# Mutating a nanobody against a PadR family regulator

The target was a DNA-binding PadR family transcriptional regulator from Acidobacteriota.

Target sequence: MSDEVKLSHTAAMILQAVNIGYLYGFSVMELTGLPSGTVYPALRRLERDGLIRSQWEKQSLADEELRPPRKYYKLTRTGERAIVVVLKRYPLLAKLTPASEESLSKELPA

Starting nanobody, numbered sequentially along its chain: EVQLVESGGGLVQAGGSLRLSCVASGITFGIGMMAWYRQPPGNERDWVATIIGGYTIYADSVKGRFTVSRDNAKNTLYLQMNSLEPEDTATYYCWDFKSKIWGQGTLVTVSS

Here is the predicted structure of the unmutated complex.
Amino acid sequence: MSDEVKLSHTAAMILQAVNIGYLYGFSVMELTGLPSGTVYPALRRLERDGLIRSQWEKQSLADEELRPPRKYYKLTRTGERAIVVVLKRYPLLAKLTPASEESLSKELPA
Amino acid sequence: EVQLVESGGGLVQAGGSLRLSCVASGITFGIGMMAWYRQPPGNERDWVATIIGGYTIYADSVKGRFTVSRDNAKNTLYLQMNSLEPEDTATYYCWDFKSKIWGQGTLVTVSS
């Protein structure tokens, strides 16, 4: 199989984090242990490259938690294909545990 | 509504075998990228294995003893567990990467 996507280990880790349900920058930081100065630029690059797409959470949810709406991320179809390459190249990323049902039920996109 | 339903758990003696199934319920979806996790009593959920297309990856603790397979015609993911040890006692969950849902879990108890 040809390798159509070349991602650094850091970018691959962040893409995998989104793939397993860590949909906010802060969640990705918590899972990966990476600082905001690494995570947010990587998320921007992944979106520019068409591997993820951002959306704003519903205003009603943010109002219930007394805070501004937050941006969350989802894999595109291209990003889903890239994950296959990522896990073949960095198989230990499969060890990361997907987000809990509680976390997912609060903020899951339709 | 998409649901994953695990089955095949039960009580087994050490050294025994079980085969777990994870089937989609509610809608039909492709079996592209899925994983098995397990949660031992009183502990956090641990990764067991991931299948992506024809590629499989296993946790070191289960490598050589567990095998993941799938039947696309039946929308079913399998986990064949051989040479079971008491440390394999856990609730086993399947996870679907596309829908980002967990199954409800099936309990496996391995007695000494």
């Amino acid at each position: 199989m040809s390798d159509e996507v070349k991602l650094s280990h850091t970018a691959a880790m962040i893409l995998q984090a989104v793939n397993i349900g860590y949909l906010y920058g802060f969640s990705v930081m918590e899972l990966t242990g990476l600082p905001s100065g690494t995570v947010y630029p990587a998320l921007r690059r992944l979106e520019r490259d068409g591997l993820i797409r951002s959306q704003w959470e519903k205003q009603s949810l943010a109002d219930e938690e007394l805070r501004p709406p937050r941006k969350y991320y989802k894999l595109t179809r291209t990003g889903e294909r890239a994950i296959v390459v990522v896990l073949k190249r960095y198989p230990l990323l499969a060890k990361l545990t997907p987000a809990s049902e509680e976390s997912l039920s609060k903020e899951l996109p339709a | 509504e998409v649901q994953l339903v695990e089955s095949g758990g039960g009580l087994v003696q050490a050294g025994g075998s079980l085969r777990l199934s994870c089937v989609a319920s509610g809608i039909t979806f492709g079996i592209g990228m899925m994983a098995w996790y397990r949660q031992p009593p009183g502990n956090e959920r641990d990764w067991v294995a991931t299948i992506i297309g024809g590629y499989t990856i296993y946790a070191d603790s289960v490598k050589g003893r567990f095998t993941v397979s799938r039947d696309n015609a039946k929308n079913t993911l399998y986990l064949q567990m051989n040479s079971l040890e008491p440390e394999d006692t856990a609730t086993y969950y399947c996870w679907d990467f596309k829908s980002k849902i967990w199954g409800q879990g099936t309990l496996v108890t391995v007695s000494s």

All structures and binding outcomes here were predicted, not measured.

## Candidate 1: F97→I and K98→I

In the nanobody's CDR3 loop, F97 rested against target I20, and K98 formed a salt bridge with target E80. With both mutated to isoleucine, predicted affinity fell far below that of the starting design, which remained the reference. No reliable pose emerged, so lost aromatic packing and lost charge pairing were only possible causes.

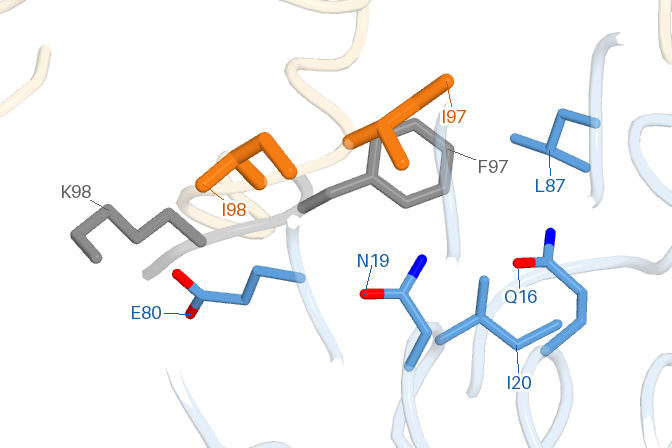
F97→I and K98→I near target I20 and E80, with old side chains gray, new ones orange and target residues blue. The close-ups each come from a single predicted structure, whose polar contacts are dashed; the discussion ignores those that don't recur across predictions.

## Candidate 2: I57→E and F97→Y

I57, in CDR2, lay against target P91, while F97 met target I20. Substituting glutamate and tyrosine was predicted to weaken binding greatly. The complex could not be modelled confidently, but both mutations added polar groups at nonpolar contacts, where shedding water may have been costly.

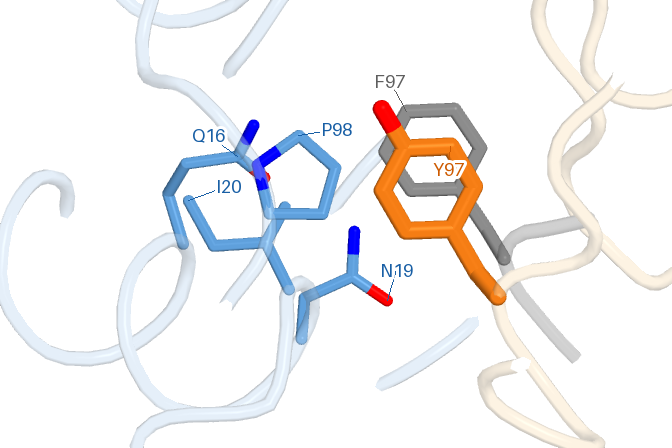
F97→Y beside target N19, I20 and P98.

## Candidate 3: I52→H and K98→R

Histidine replaced CDR2's I52, which touched target V84 and L87, and arginine replaced K98, the partner of target E80. Predicted affinity fell sharply, and the pose was uncertain. Since arginine kept the positive charge, the polar histidine facing a hydrophobic helix surface was the likelier culprit.

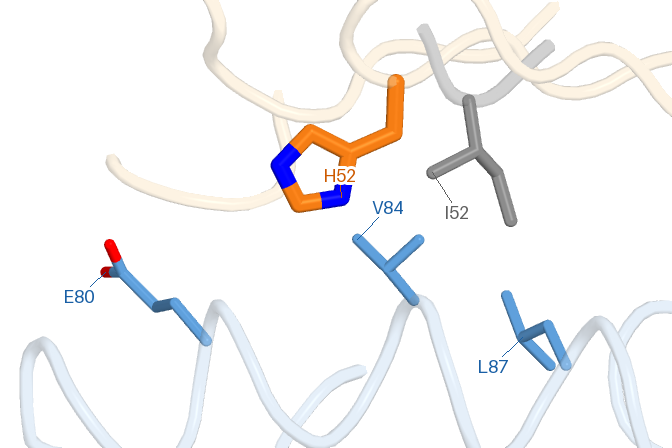
I52→H with target E80, V84 and L87.

## Candidate 4: Y55→F and F97→E

These mutations removed the hydroxyl from CDR2's Y55, which leaned on target K88, and put an acid where F97 met target I20. Together they were predicted to weaken binding. A charge beside I20 may have been unfavorable, though there was no dependable pose to check.

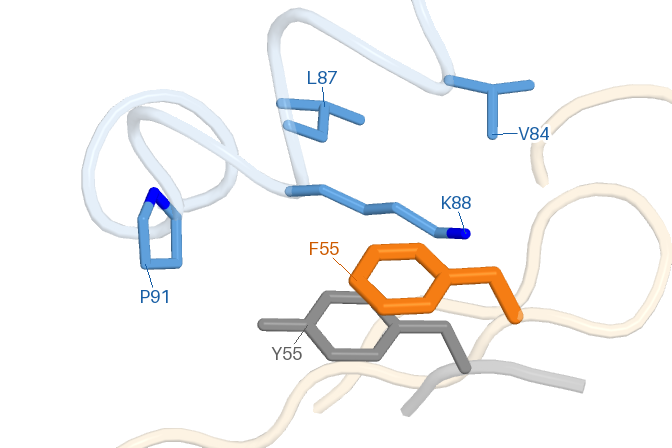
Y55→F near target L87, K88 and P91.

## Candidate 5: Y55→M and K100→L

Y55 packed against target K88, while CDR3's K100 touched target N19 and G21 and hydrogen-bonded to the N19 backbone. With methionine and leucine in their places, predicted affinity rose, and this candidate became the reference.

M55 kept the K88 contact. L100 gave up the hydrogen bond but lay against target G21, L23 and L108. That hydrophobic packing plausibly outweighed the lost bond and binder I52's separation from target L87, although neither mutation was tested alone.

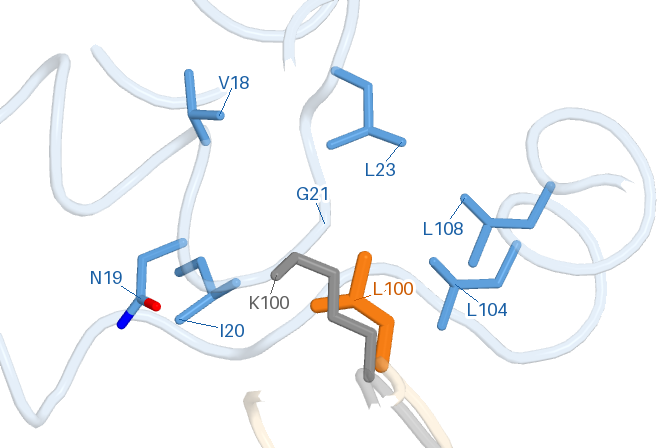
K100→L among target N19, G21, L23 and L108.

## Candidate 6: S99→R and L100→F

In CDR3, S99 only grazed target L108, and L100 contacted target G21, L23 and L108. Enlarging both was predicted to weaken binding. R99 still barely reached L108, whereas F100 added target I20 and L104. However, binder K98 lost its salt bridge to target E80, so the larger residues may have disturbed the loop.

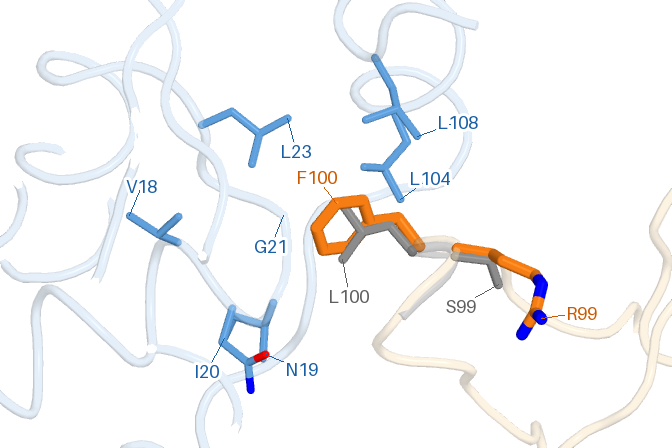
S99→R and L100→F near target I20, L23, L104 and L108.

## Candidate 7: M55→Y and F97→N

M55, against target K88, reverted to tyrosine, and F97, then touching target N19 and I20, became asparagine. Predicted affinity rose, and both mutations entered the reference.

Y55 again met K88, while N97 hydrogen-bonded to N19 and binder M33 picked up I20. That arrangement may have compensated for the loss of binder W95's contact with target L104 and of the salt bridges from binder R45 and K98 to target E101 and E80.

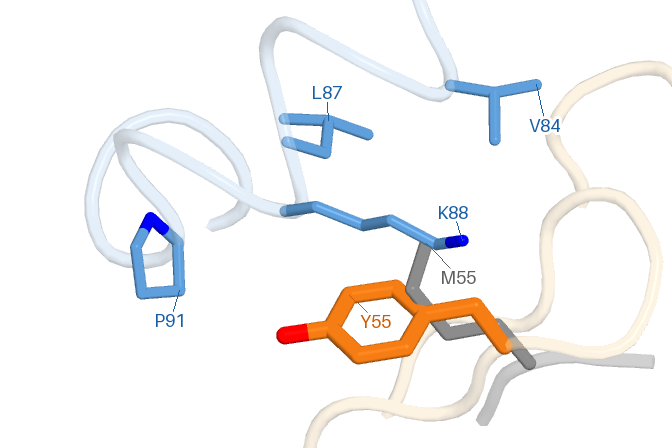
M55→Y alongside target V84, L87 and K88.

## Candidate 8: N97→F and L100→H

N97 held the hydrogen bond to target N19, and L100 sat against target G21. Phenylalanine and histidine at these sites made predicted affinity fall steeply. F97 returned to target I20, and binder M33 shifted from there to target I83. H100 bonded to the N19 backbone, apparently too little to make up for removing the asparagine and leucine.

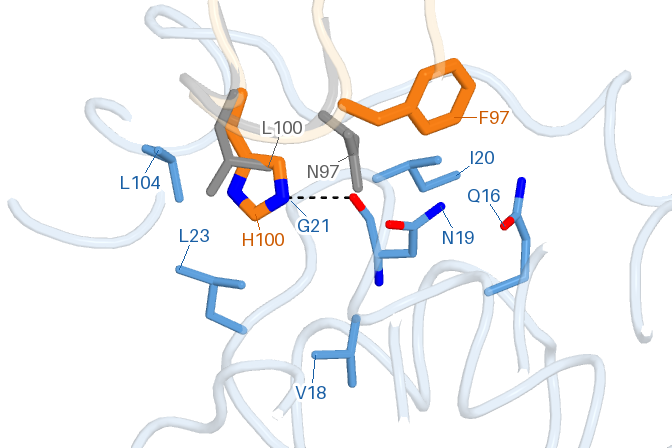
N97→F and L100→H with target N19, I20 and G21.

## Candidate 9: Y55→L and I101→F

Leucine replaced Y55 at target K88, and phenylalanine replaced CDR3's I101, which just brushed target E101. Predicted affinity was essentially unchanged, so candidate 7 remained the reference. L55 touched target L87 and K88, and F101 packed against E101. Binder I57 lost L87, however, suggesting that packing had mostly been redistributed.

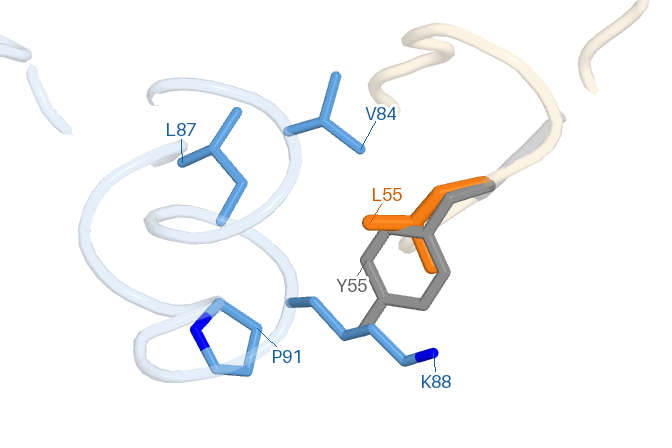
Y55→L next to target L87 and K88.

## Candidate 10: I52→L and L100→I

I52 contacted target I83 and V84, and L100 contacted target G21. Exchanging each for its isomer was predicted to weaken binding severely. L52 kept the same partners, while I100 only skimmed target G21 and L104. Isoleucine branches closer to the backbone and may have fitted position 100 poorly, but the contacts hardly explained so large a fall.

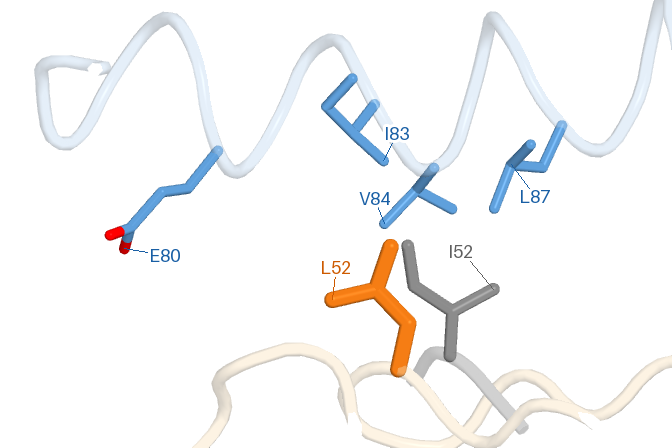
I52→L facing target I83 and V84.

## Candidate 11: I57→M and I101→L

I57 touched target L87, and I101 lay at the fringe of target E101. Methionine and leucine were predicted to strengthen binding, giving a new reference.

M57 spanned target L87, P91 and A94, and binder Y37 gained target T97. L101 remained peripheral. Methionine's long, flexible side chain reaching across a nonpolar patch was the likelier explanation, though L101 could have contributed.

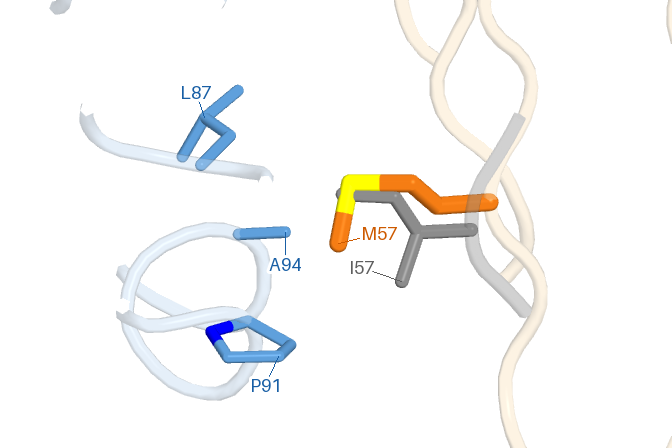
I57→M with target L87, P91 and A94.

## Candidate 12: I52→M and L100→I

In the reference, I52 met target I83 and V84, and L100 met target G21, L23 and L104. Mutating them to methionine and isoleucine brought a large fall in predicted affinity. M52 traded I83 for target L87, and I100 lost L104. As in candidate 10, shape seemed to matter even when hydrophobicity was preserved.

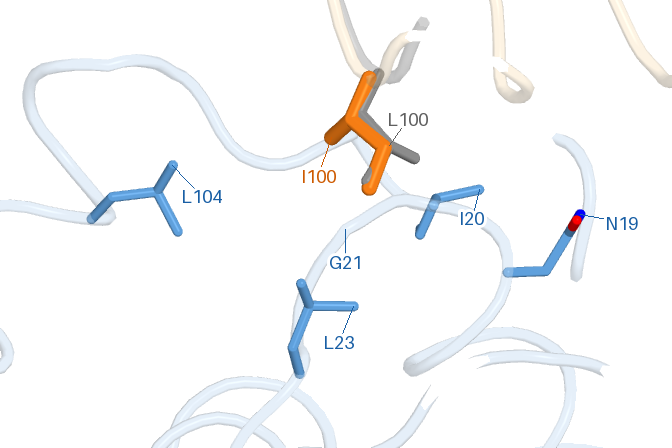
L100→I near target G21, L23 and L104.

## Candidate 13: N97→Y and L100→R

Tyrosine replaced N97, the partner of target N19, and arginine replaced L100 at target G21, L23 and L104. Predicted affinity fell a long way. Y97 met target I20 without the hydrogen bond, and R100 made only glancing contacts, probably because its charge suited the leucine patch poorly. Binder M33, I52 and M57 also lost some packing.

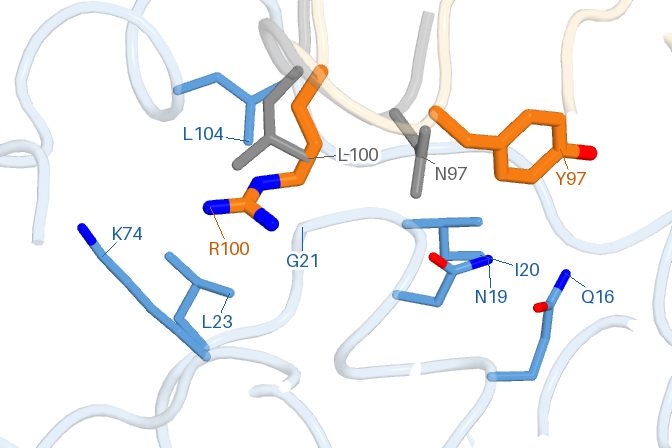
N97→Y and L100→R among target N19, I20, G21 and L23.

## Candidate 14: M57→I and N97→Q

M57, which covered target L87, P91 and A94, reverted to isoleucine, while N97, bonded to target N19, became glutamine. Predicted affinity held about level, and the reference stayed. I57 reached only L87, but Q97 kept a hydrogen bond to N19 and also engaged its backbone. A loss at one site may have offset a gain at the other.

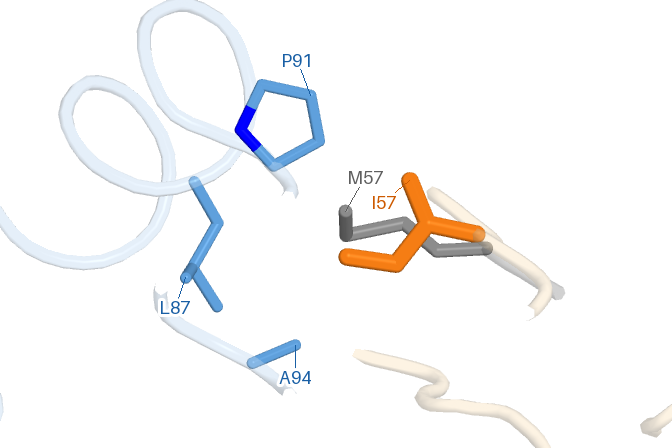
M57→I beside target L87, P91 and A94.

## Candidate 15: I52→H and L100→G

I52 rested on target I83 and V84, and L100 on target G21, L23 and L104. Histidine and glycine there were predicted to weaken binding drastically. No trustworthy pose resulted, but making one hydrophobic side chain polar and deleting the other presumably undermined both patches.

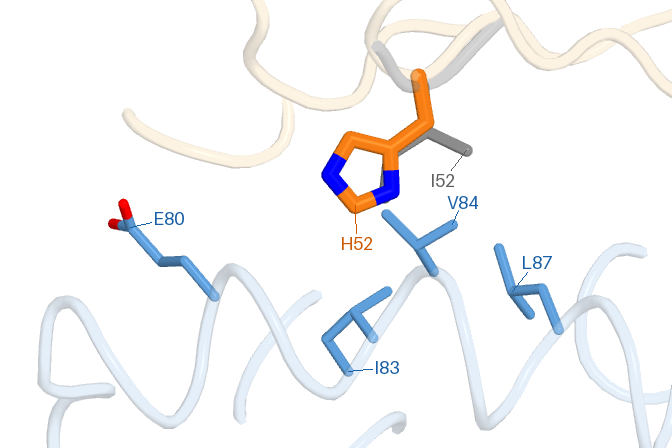
I52→H, overlaid on the reference's pose, near target I83, V84 and L87.

## Candidate 16: M57→Y and L101→I

Tyrosine took M57's place at target L87, P91 and A94, and L101, scarcely touching target E101, reverted to isoleucine. Predicted affinity fell. Y57 kept L87 and P91 and bonded to the backbone of target K88, but lost A94, while I101 made no lasting contact. The rigid ring perhaps followed this surface less well than methionine.

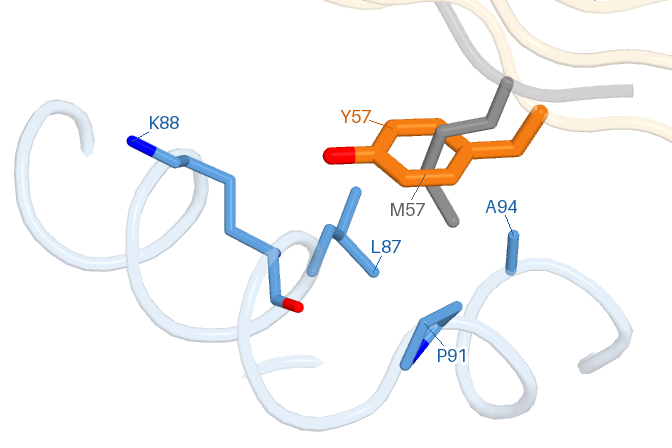
M57→Y with target L87, K88, P91 and A94.

## The final design

Candidate 11 was the best overall, with predicted affinity far above the starting design's. It carried I57→M, F97→N, K100→L and I101→L.

Final sequence: EVQLVESGGGLVQAGGSLRLSCVASGITFGIGMMAWYRQPPGNERDWVATIIGGYTMYADSVKGRFTVSRDNAKNTLYLQMNSLEPEDTATYYCWDNKSLLWGQGTLVTVSS

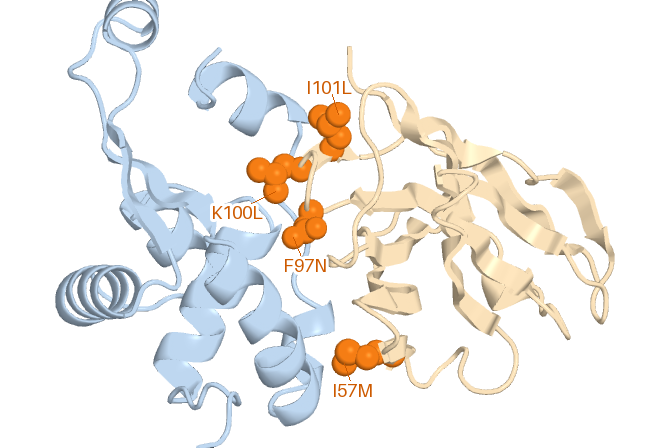
The final complex, with the target pale blue, the binder pale orange and side chains that differ from the start as orange spheres.

## What this target wants from a binder

The predictions favored well-fitted hydrophobic side chains: isoleucine at binder position 52 against target I83 and V84, methionine at 57 across target L87, P91 and A94, and leucine at 100 against target G21, L23 and L104. They also favored an amide at 97, asparagine or perhaps glutamine, hydrogen-bonded to target N19.

Binder M33, Y37, W47, W95 and W102, never mutated, supplied further packing around target I20 and A94 to P98, with Y37 and W102 also bonding to the target backbone. Binder positions 55 and 101 seemed more tolerant, and the salt bridge to target E80 appeared dispensable.

The predictions argued against replacing binder I52 or L100, even with isomers, and against charges at 57, 97 or 100. Because every candidate paired two mutations, these single-position preferences remained inferences.